# Design review: a minibinder against FAD assembly factor SdhE

The target is FAD assembly factor SdhE from Alphaproteobacteria.

Target sequence: MQHSLETRKKRLRYRTNHTGIRETDVLMGGFVAEYGDSLDGEAIGALEDLLEGAHDPEILDWITGRHSIPERFRTSTMERIVKFVRERHSY

Starting binder: SPALYQAPDVVYAYMDGMDLDEAADEVIEKLGDDDRLIEEFKNFMYDEVYWAAEDGDRKEIKQLYELVKELAKRNGKYKRAFKGVLKRIEELLP

All structures and outcomes here come from comparing computed models, and none is measured.

## Round 1: D9N/F44Y

In the starting binder, the first baseline, Asp9 on helix 1 forms a salt bridge with target Arg11, and Phe44 on helix 3 rests against target Tyr14. Placed in this baseline, D9N/F44Y shifts predicted binding unfavorably and is dropped.

Tyr44 keeps the ring contact, but Asn9 only grazes target Met1, His3 and Arg11. The lost charge pair is a plausible cause, though the replacements are not separated.

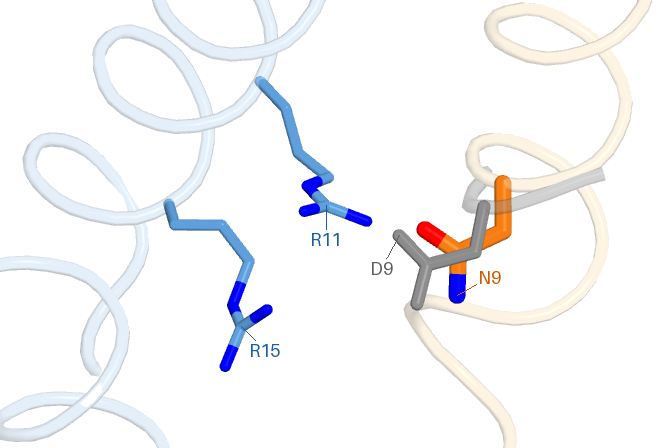
D9N beside target Arg11 and Arg15, with the old side chain gray, the new one orange and target residues blue. The close-ups each come from a single predicted structure, whose polar contacts are dashed; the text goes by what most predictions agree on, which may be fewer bonds.

## Round 2: L4F/F44A/E48H/E70V

On helix 3, Phe44 meets target Tyr14, and Glu48 brushes target Lys10 and Tyr14. Leu4 on helix 1 and Glu70 on helix 4 make no lasting contact. Predicted affinity improves, and this variant becomes the baseline.

Binder Ala44, His48 and the unchanged Trp51 all lie against target Tyr14, while Phe4 skims it and Val70 stays clear. Trimming position 44 and removing a nearby negative charge may let the target's ring settle better, but no single replacement can take the credit.

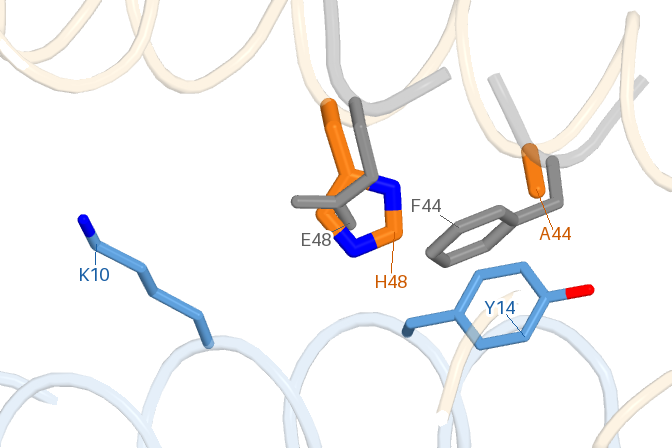
E48H and F44A with target Lys10 and Tyr14.

## Round 3: Y5F/P8I/A13G/E40R

On helix 1, Tyr5 lies against target Tyr14 and Arg15 and hydrogen-bonds to the backbone of target His18. Pro8 meets target Tyr14, Ala13 grazes target His3, and Glu40 on helix 3 has no regular partner. With these changes the modelled hold is looser, so the baseline stands.

Phe5 retains only target Arg15, Ile8 loses contact, and Gly13 and Arg40 add nothing. Binder Phe4 settles onto target Tyr14, but binder Asp9 loses a bridge to target Arg15. The missing hydroxyl may matter, as may glycine's tendency to loosen a helix.

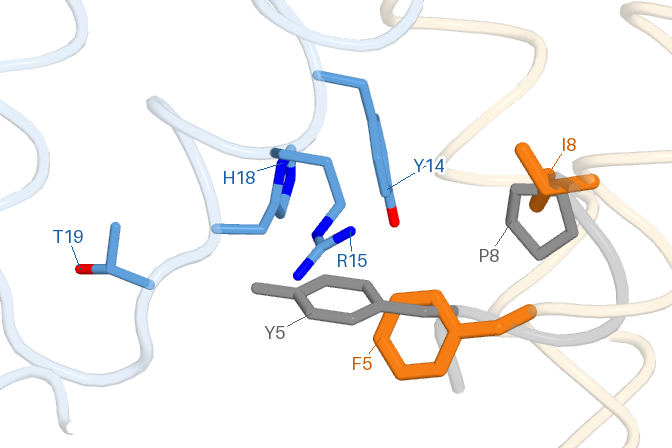
Y5F and P8I with target Tyr14, Arg15, His18 and Thr19.

## Round 4: A13P/D16S/D47E/E60I

Binder Ala13 brushes target His3, while Asp16, also on helix 1, hydrogen-bonds to target Ser4 and Thr7. Asp47 on helix 3 hydrogen-bonds to target His18, and Glu60 on helix 4 pairs with target Lys10. The variant is predicted to bind far less readily and is set aside.

It cannot be placed reliably on the target, so its contacts are unknown. Proline may distort helix 1, serine shortens a hydrogen-bonding side chain, and isoleucine cannot form a salt bridge.

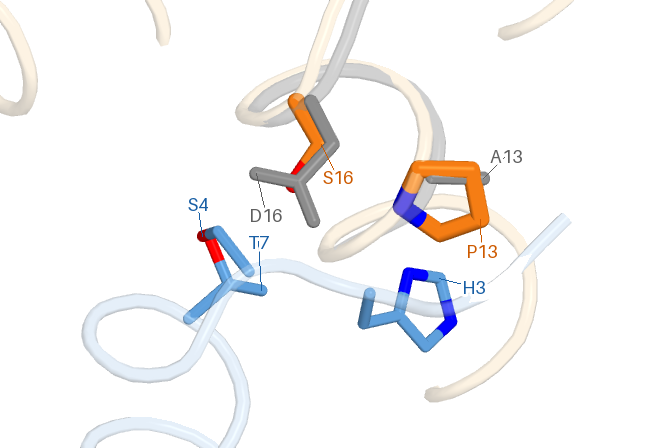
D16S and A13P laid onto the earlier design's pose, with target His3, Ser4 and Thr7.

## Round 5: Y5I/P8F/A44W/D47N

Binder Tyr5, Pro8 and Ala44 surround target Tyr14. Tyr5 also reaches target Arg15 and, like binder Asp47, hydrogen-bonds to target His18. The computed verdict is roughly neutral for binding, and the baseline is kept.

Ile5 disengages, while Phe8, Trp44 and Asn47 all meet target Tyr14. Binder His48 switches to target Lys10, and binder Asp9 loses target Arg15. New packing around the tyrosine may offset these losses.

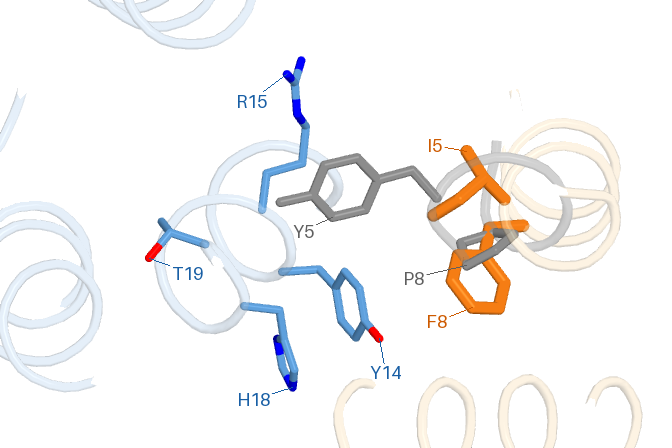
Y5I and P8F with target Tyr14, Arg15, His18 and Thr19.

## Round 6: D47F/E54K

On helix 3, Asp47 hydrogen-bonds to target His18, and Glu54 just reaches target Arg13. With D47F/E54K, binding is expected to increase, and both replacements join the baseline.

Phe47 spreads across target Arg13, Tyr14, Asn17 and His18, while Lys54 finds no steady partner. Binder Tyr12 gives up target Lys10, and binder Trp51 gives up target Tyr14. A broad aromatic face probably suits this patch better than a carboxylate that must shed water to bind, although the charge reversal at 54 could contribute.

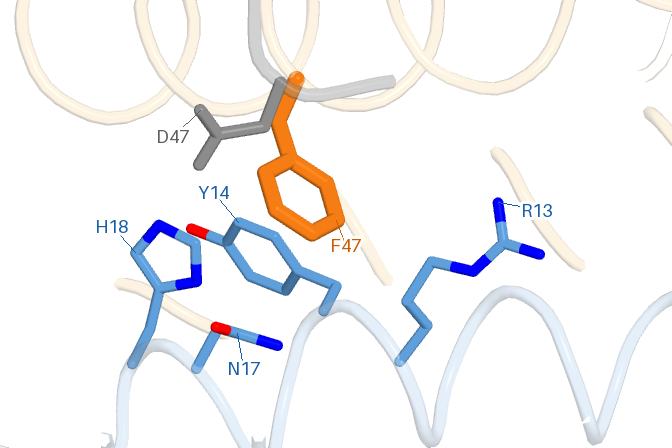
D47F with target Arg13, Tyr14, Asn17 and His18.

## Round 7: M15L/W51Q

Met15 on helix 1 lightly touches target Thr7 and Lys10, and Trp51 on helix 3 lies against target Arg13. Introducing M15L/W51Q shifts predicted binding sharply for the worse, and neither is kept.

Leu15 loses contact, Gln51 only skims target Arg13, and binder His48 moves from target Tyr14 to Lys10. An indole offers arginine a wide, electron-rich surface that glutamine lacks, which could explain the drop.

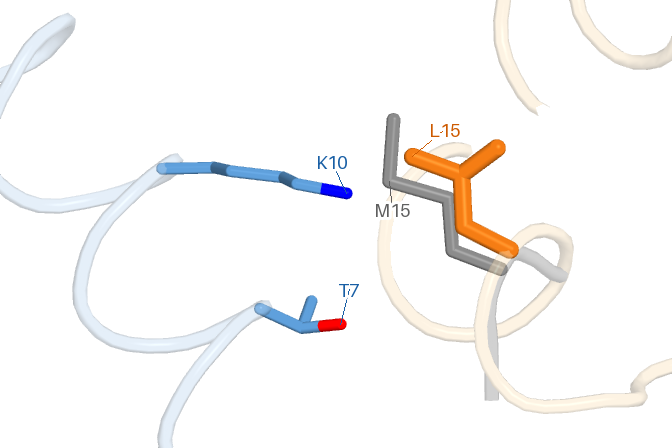
M15L with target Thr7 and Lys10.

## Round 8: M15L/N43D

The replacement of binder Met15, which brushes target Thr7 and Lys10, returns alongside one at Asn43, a helix 3 residue without lasting contact. Predicted affinity is essentially unaltered, and the baseline stays.

Leu15 keeps the light contacts and Asp43 makes none. Leucine therefore seems tolerated, pointing to W51Q as the main liability in round 7.

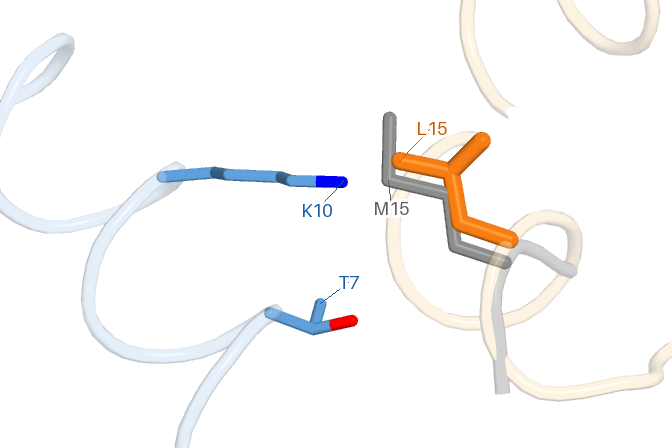
M15L beside target Thr7 and Lys10.

## Round 9: D9S/Y12F/D16E/D57N

Along helix 1, Asp9 bridges target Arg11 and Arg15, Tyr12 covers target His3, Thr7 and Arg11, and Asp16 hydrogen-bonds to target Ser4 and Thr7. Asp57, in a binder loop, pairs with target Lys10. The modelled hold becomes much looser, and the variant is discarded.

No dependable arrangement of the complex emerges. Mild as they look, these replacements remove charges facing basic residues, delete a hydroxyl and lengthen a hydrogen-bonding side chain, and any of that could be costly.

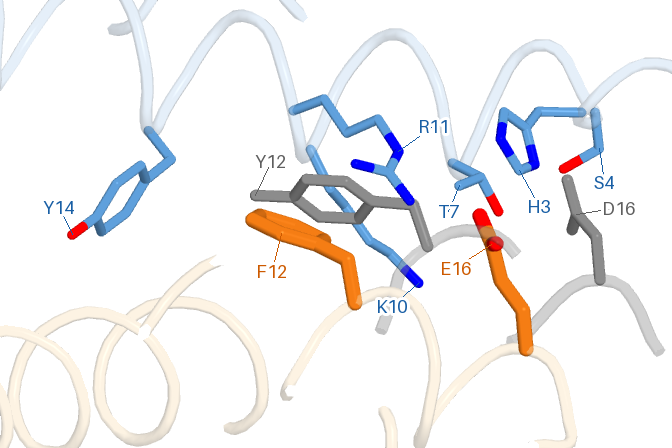
D16E and Y12F with target His3, Ser4, Thr7 and Arg11.

## Round 10: Y12W/A13H

Binder Tyr12 sits against target His3, Thr7 and Arg11, and its neighbor Ala13 grazes target His3. With both enlarged, the binder is predicted to bind much less readily, so the baseline is retained.

Trp12 reaches target Thr7, Lys10, Arg11 and Tyr14, His13 meets target Met1 and His3, and binder Asp16 gains a hydrogen bond to target His3. However, binder Tyr5 loses its packing and its hydrogen bond. The added bulk may lever that end of helix 1 away, so local gains can mislead.

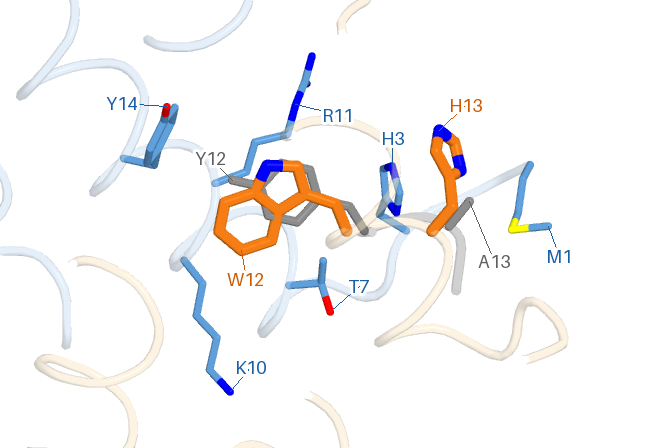
Y12W and A13H with target Met1, His3, Thr7, Lys10, Arg11 and Tyr14.

## Round 11: S1E/Y5L/D16Q/H48A

The binder's terminal Ser1 has no regular partner. Its Tyr5 engages target Tyr14, Arg15 and His18, its Asp16 holds target His3, Ser4 and Thr7, and its His48 meets target Tyr14. The set is computed to be strongly destabilizing for binding and is not adopted.

The binder's placement is too uncertain to read contacts. Removing rings near target Tyr14 while altering position 16 may weaken both ends of the interface.

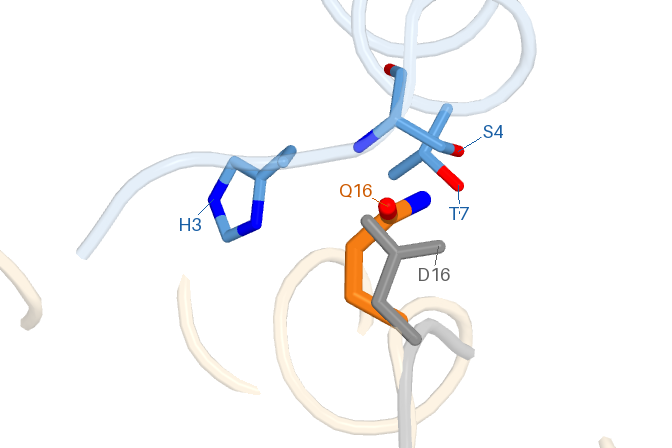
D16Q laid onto the earlier design's pose, with target His3, Ser4 and Thr7.

## Round 12: W51E/E60Y

Binder Trp51 rests on target Arg13, and binder Glu60 both lies along target Lys10 and pairs with its charge. With W51E/E60Y, binding is expected to fall far below the baseline, which remains in place.

Glu51 forms a salt bridge with target Arg13, while Tyr60 touches target Lys10 without one. The new bridge apparently cannot repay the loss of the indole and the old bridge, consistent with round 7.

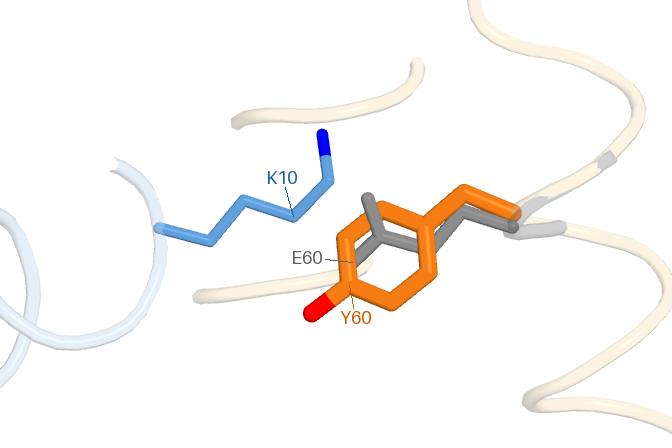
E60Y with target Lys10.

## Round 13: D16S/D55Y

Binder Asp16 hydrogen-bonds to target Ser4 and Thr7, and Asp55 on helix 3 bridges target Arg13. In the baseline, this pair causes a large unfavorable shift in predicted binding and is left out.

The model gives no trustworthy complex. Both carboxylates had well-matched partners, so losing either could be responsible.

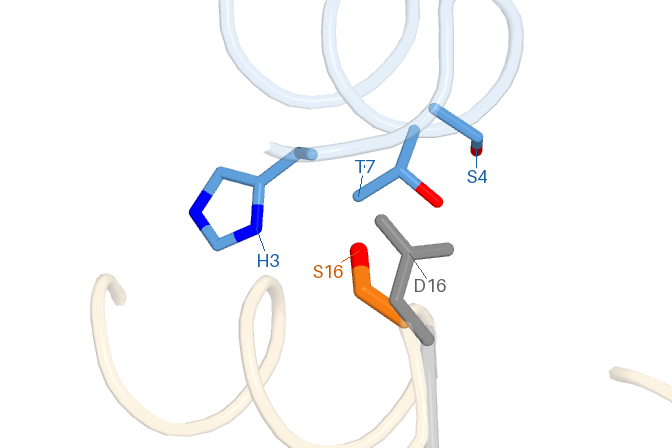
D16S laid onto the earlier design's pose, with target His3, Ser4 and Thr7.

## Round 14: D19P/W51G/E60D/G76P

Binder Trp51 covers target Arg13, and binder Glu60 pairs with target Lys10. Asp19 in a loop and Gly76 on helix 5 make no sustained contact with the target. Predicted affinity is severely compromised, and the baseline is unchanged.

Gly51 loses contact, and binder Asp55 also loses its bridge to target Arg13. Asp60 keeps the bridge to target Lys10 but not the packing, and binder His48 now leans on that lysine. The tryptophan may help position the arginine, though the prolines, neither in steady contact, could also strain the fold.

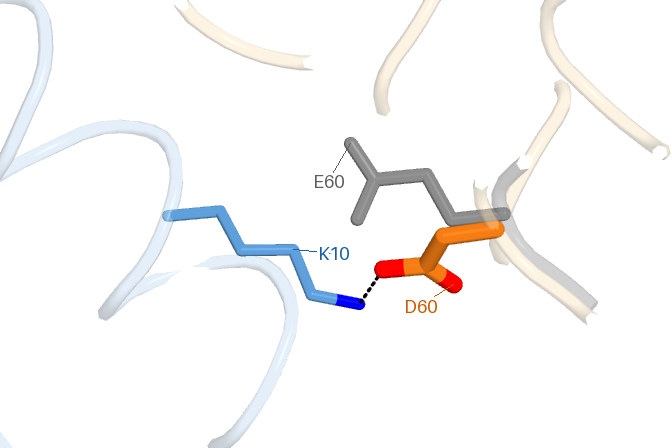
E60D with target Lys10.

## Round 15: Y5H/Y12K

On helix 1, Tyr5 contacts target Tyr14, Arg15 and His18, and Tyr12 contacts target His3, Thr7 and Arg11. Replacing both leaves the predicted hold far looser, so the tyrosines stay.

No reliable binding geometry is found. Histidine offers less surface, and lysine would bring positive charge near target Arg11; either might disfavor binding.

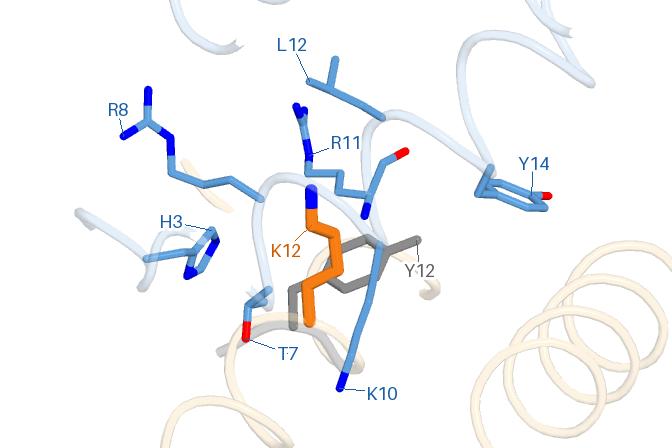
Y12K laid onto the earlier design's pose, with target residues including His3, Thr7, Lys10 and Arg11.

## Round 16: D9Q/A13Q/M15S/D57P

Binder Asp9 pairs with target Arg11 and Arg15, and binder Asp57 with target Lys10. On helix 1, Ala13 skims target His3, and Met15 skims target Thr7 and Lys10. The variant is modelled as binding far less readily and is dropped.

Its position on the target is unresolved. As in round 9, both acids are removed, which may matter, but the accompanying replacements prevent a firm assignment.

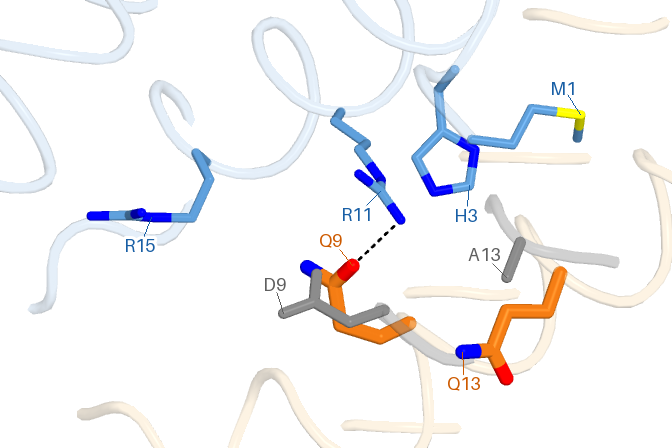
D9Q and A13Q with target Met1, His3, Arg11 and Arg15.

## Round 17: Y5Q/M15E/A44D/F47Q

Binder Tyr5, Ala44 and Phe47 enclose target Tyr14, with both rings also reaching target His18, while binder Met15 brushes target Thr7 and Lys10. The predicted verdict is heavily destabilizing for binding, and nothing is carried forward.

The complex is too uncertain to describe. Polar replacements probably dismantle the largely nonpolar surface that receives target Tyr14.

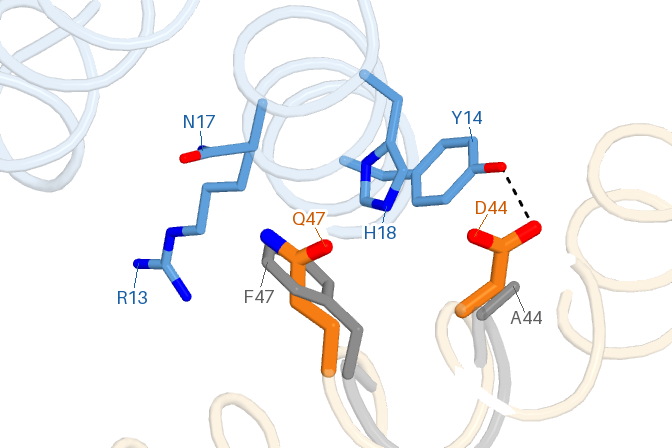
F47Q and A44D with target Arg13, Tyr14, Asn17 and His18.

## Round 18: D9Y/D16N/D55M/E60D

Among the binder's acids, Asp9 bridges target Arg11 and Arg15, Asp55 bridges target Arg13, Glu60 bridges target Lys10, and Asp16 hydrogen-bonds to target Ser4 and Thr7. Once they are replaced, binding is expected to decrease greatly, and the baseline stands.

No credible docking results. Stripping negative charge from a surface facing a basic helix is a likely explanation.

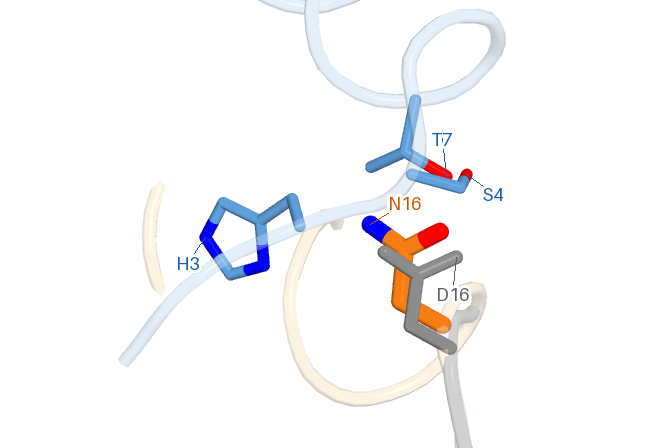
D16N laid onto the earlier design's pose, with target His3, Ser4 and Thr7.

## The combined design: L4F/F44A/D47F/E48H/E54K/E70V

The best design carries the replacements from rounds 2 and 6. It is predicted to bind better than the starting binder, and its interface is modelled with confidence.

Final binder: SPAFYQAPDVVYAYMDGMDLDEAADEVIEKLGDDDRLIEEFKNAMYFHVYWAAKDGDRKEIKQLYELVKVLAKRNGKYKRAFKGVLKRIEELLP

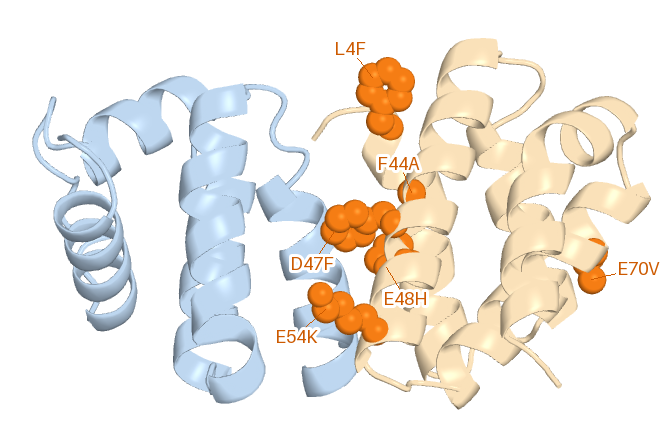
The whole final complex, with the target pale blue, the binder pale orange and side chains that differ from the start as orange spheres.

## What this target wants from a binder

The predictions favor acidic side chains facing the target's basic helix: binder Asp9 for target Arg11 and Arg15, Asp55 for target Arg13, and Asp57 and Glu60 for target Lys10. They also favor binder Asp16 beside target Ser4 and Thr7. Every variant replacing it lacks a reliable placement, even with glutamate or asparagine, although it is never changed alone.

Aromatic packing is favored alongside those charges: binder Tyr12 against target His3, Thr7 and Arg11, Trp51 against target Arg13, and Phe47 across target Arg13, Tyr14, Asn17 and His18. Binder Tyr5, Ala44 and His48 complete the surroundings of target Tyr14. This region appears more adaptable, since a variant lacking Tyr5 but carrying rings at 8 and 44 fares about as well as its baseline.

The predictions disfavor variants that strip the interface acids, put small or polar residues at binder position 51, crowd positions 12 and 13, or surround target Tyr14 with polar side chains. Helical prolines are also suspect. Because every round combines replacements, these preferences are firmer for groups of positions than for any one residue.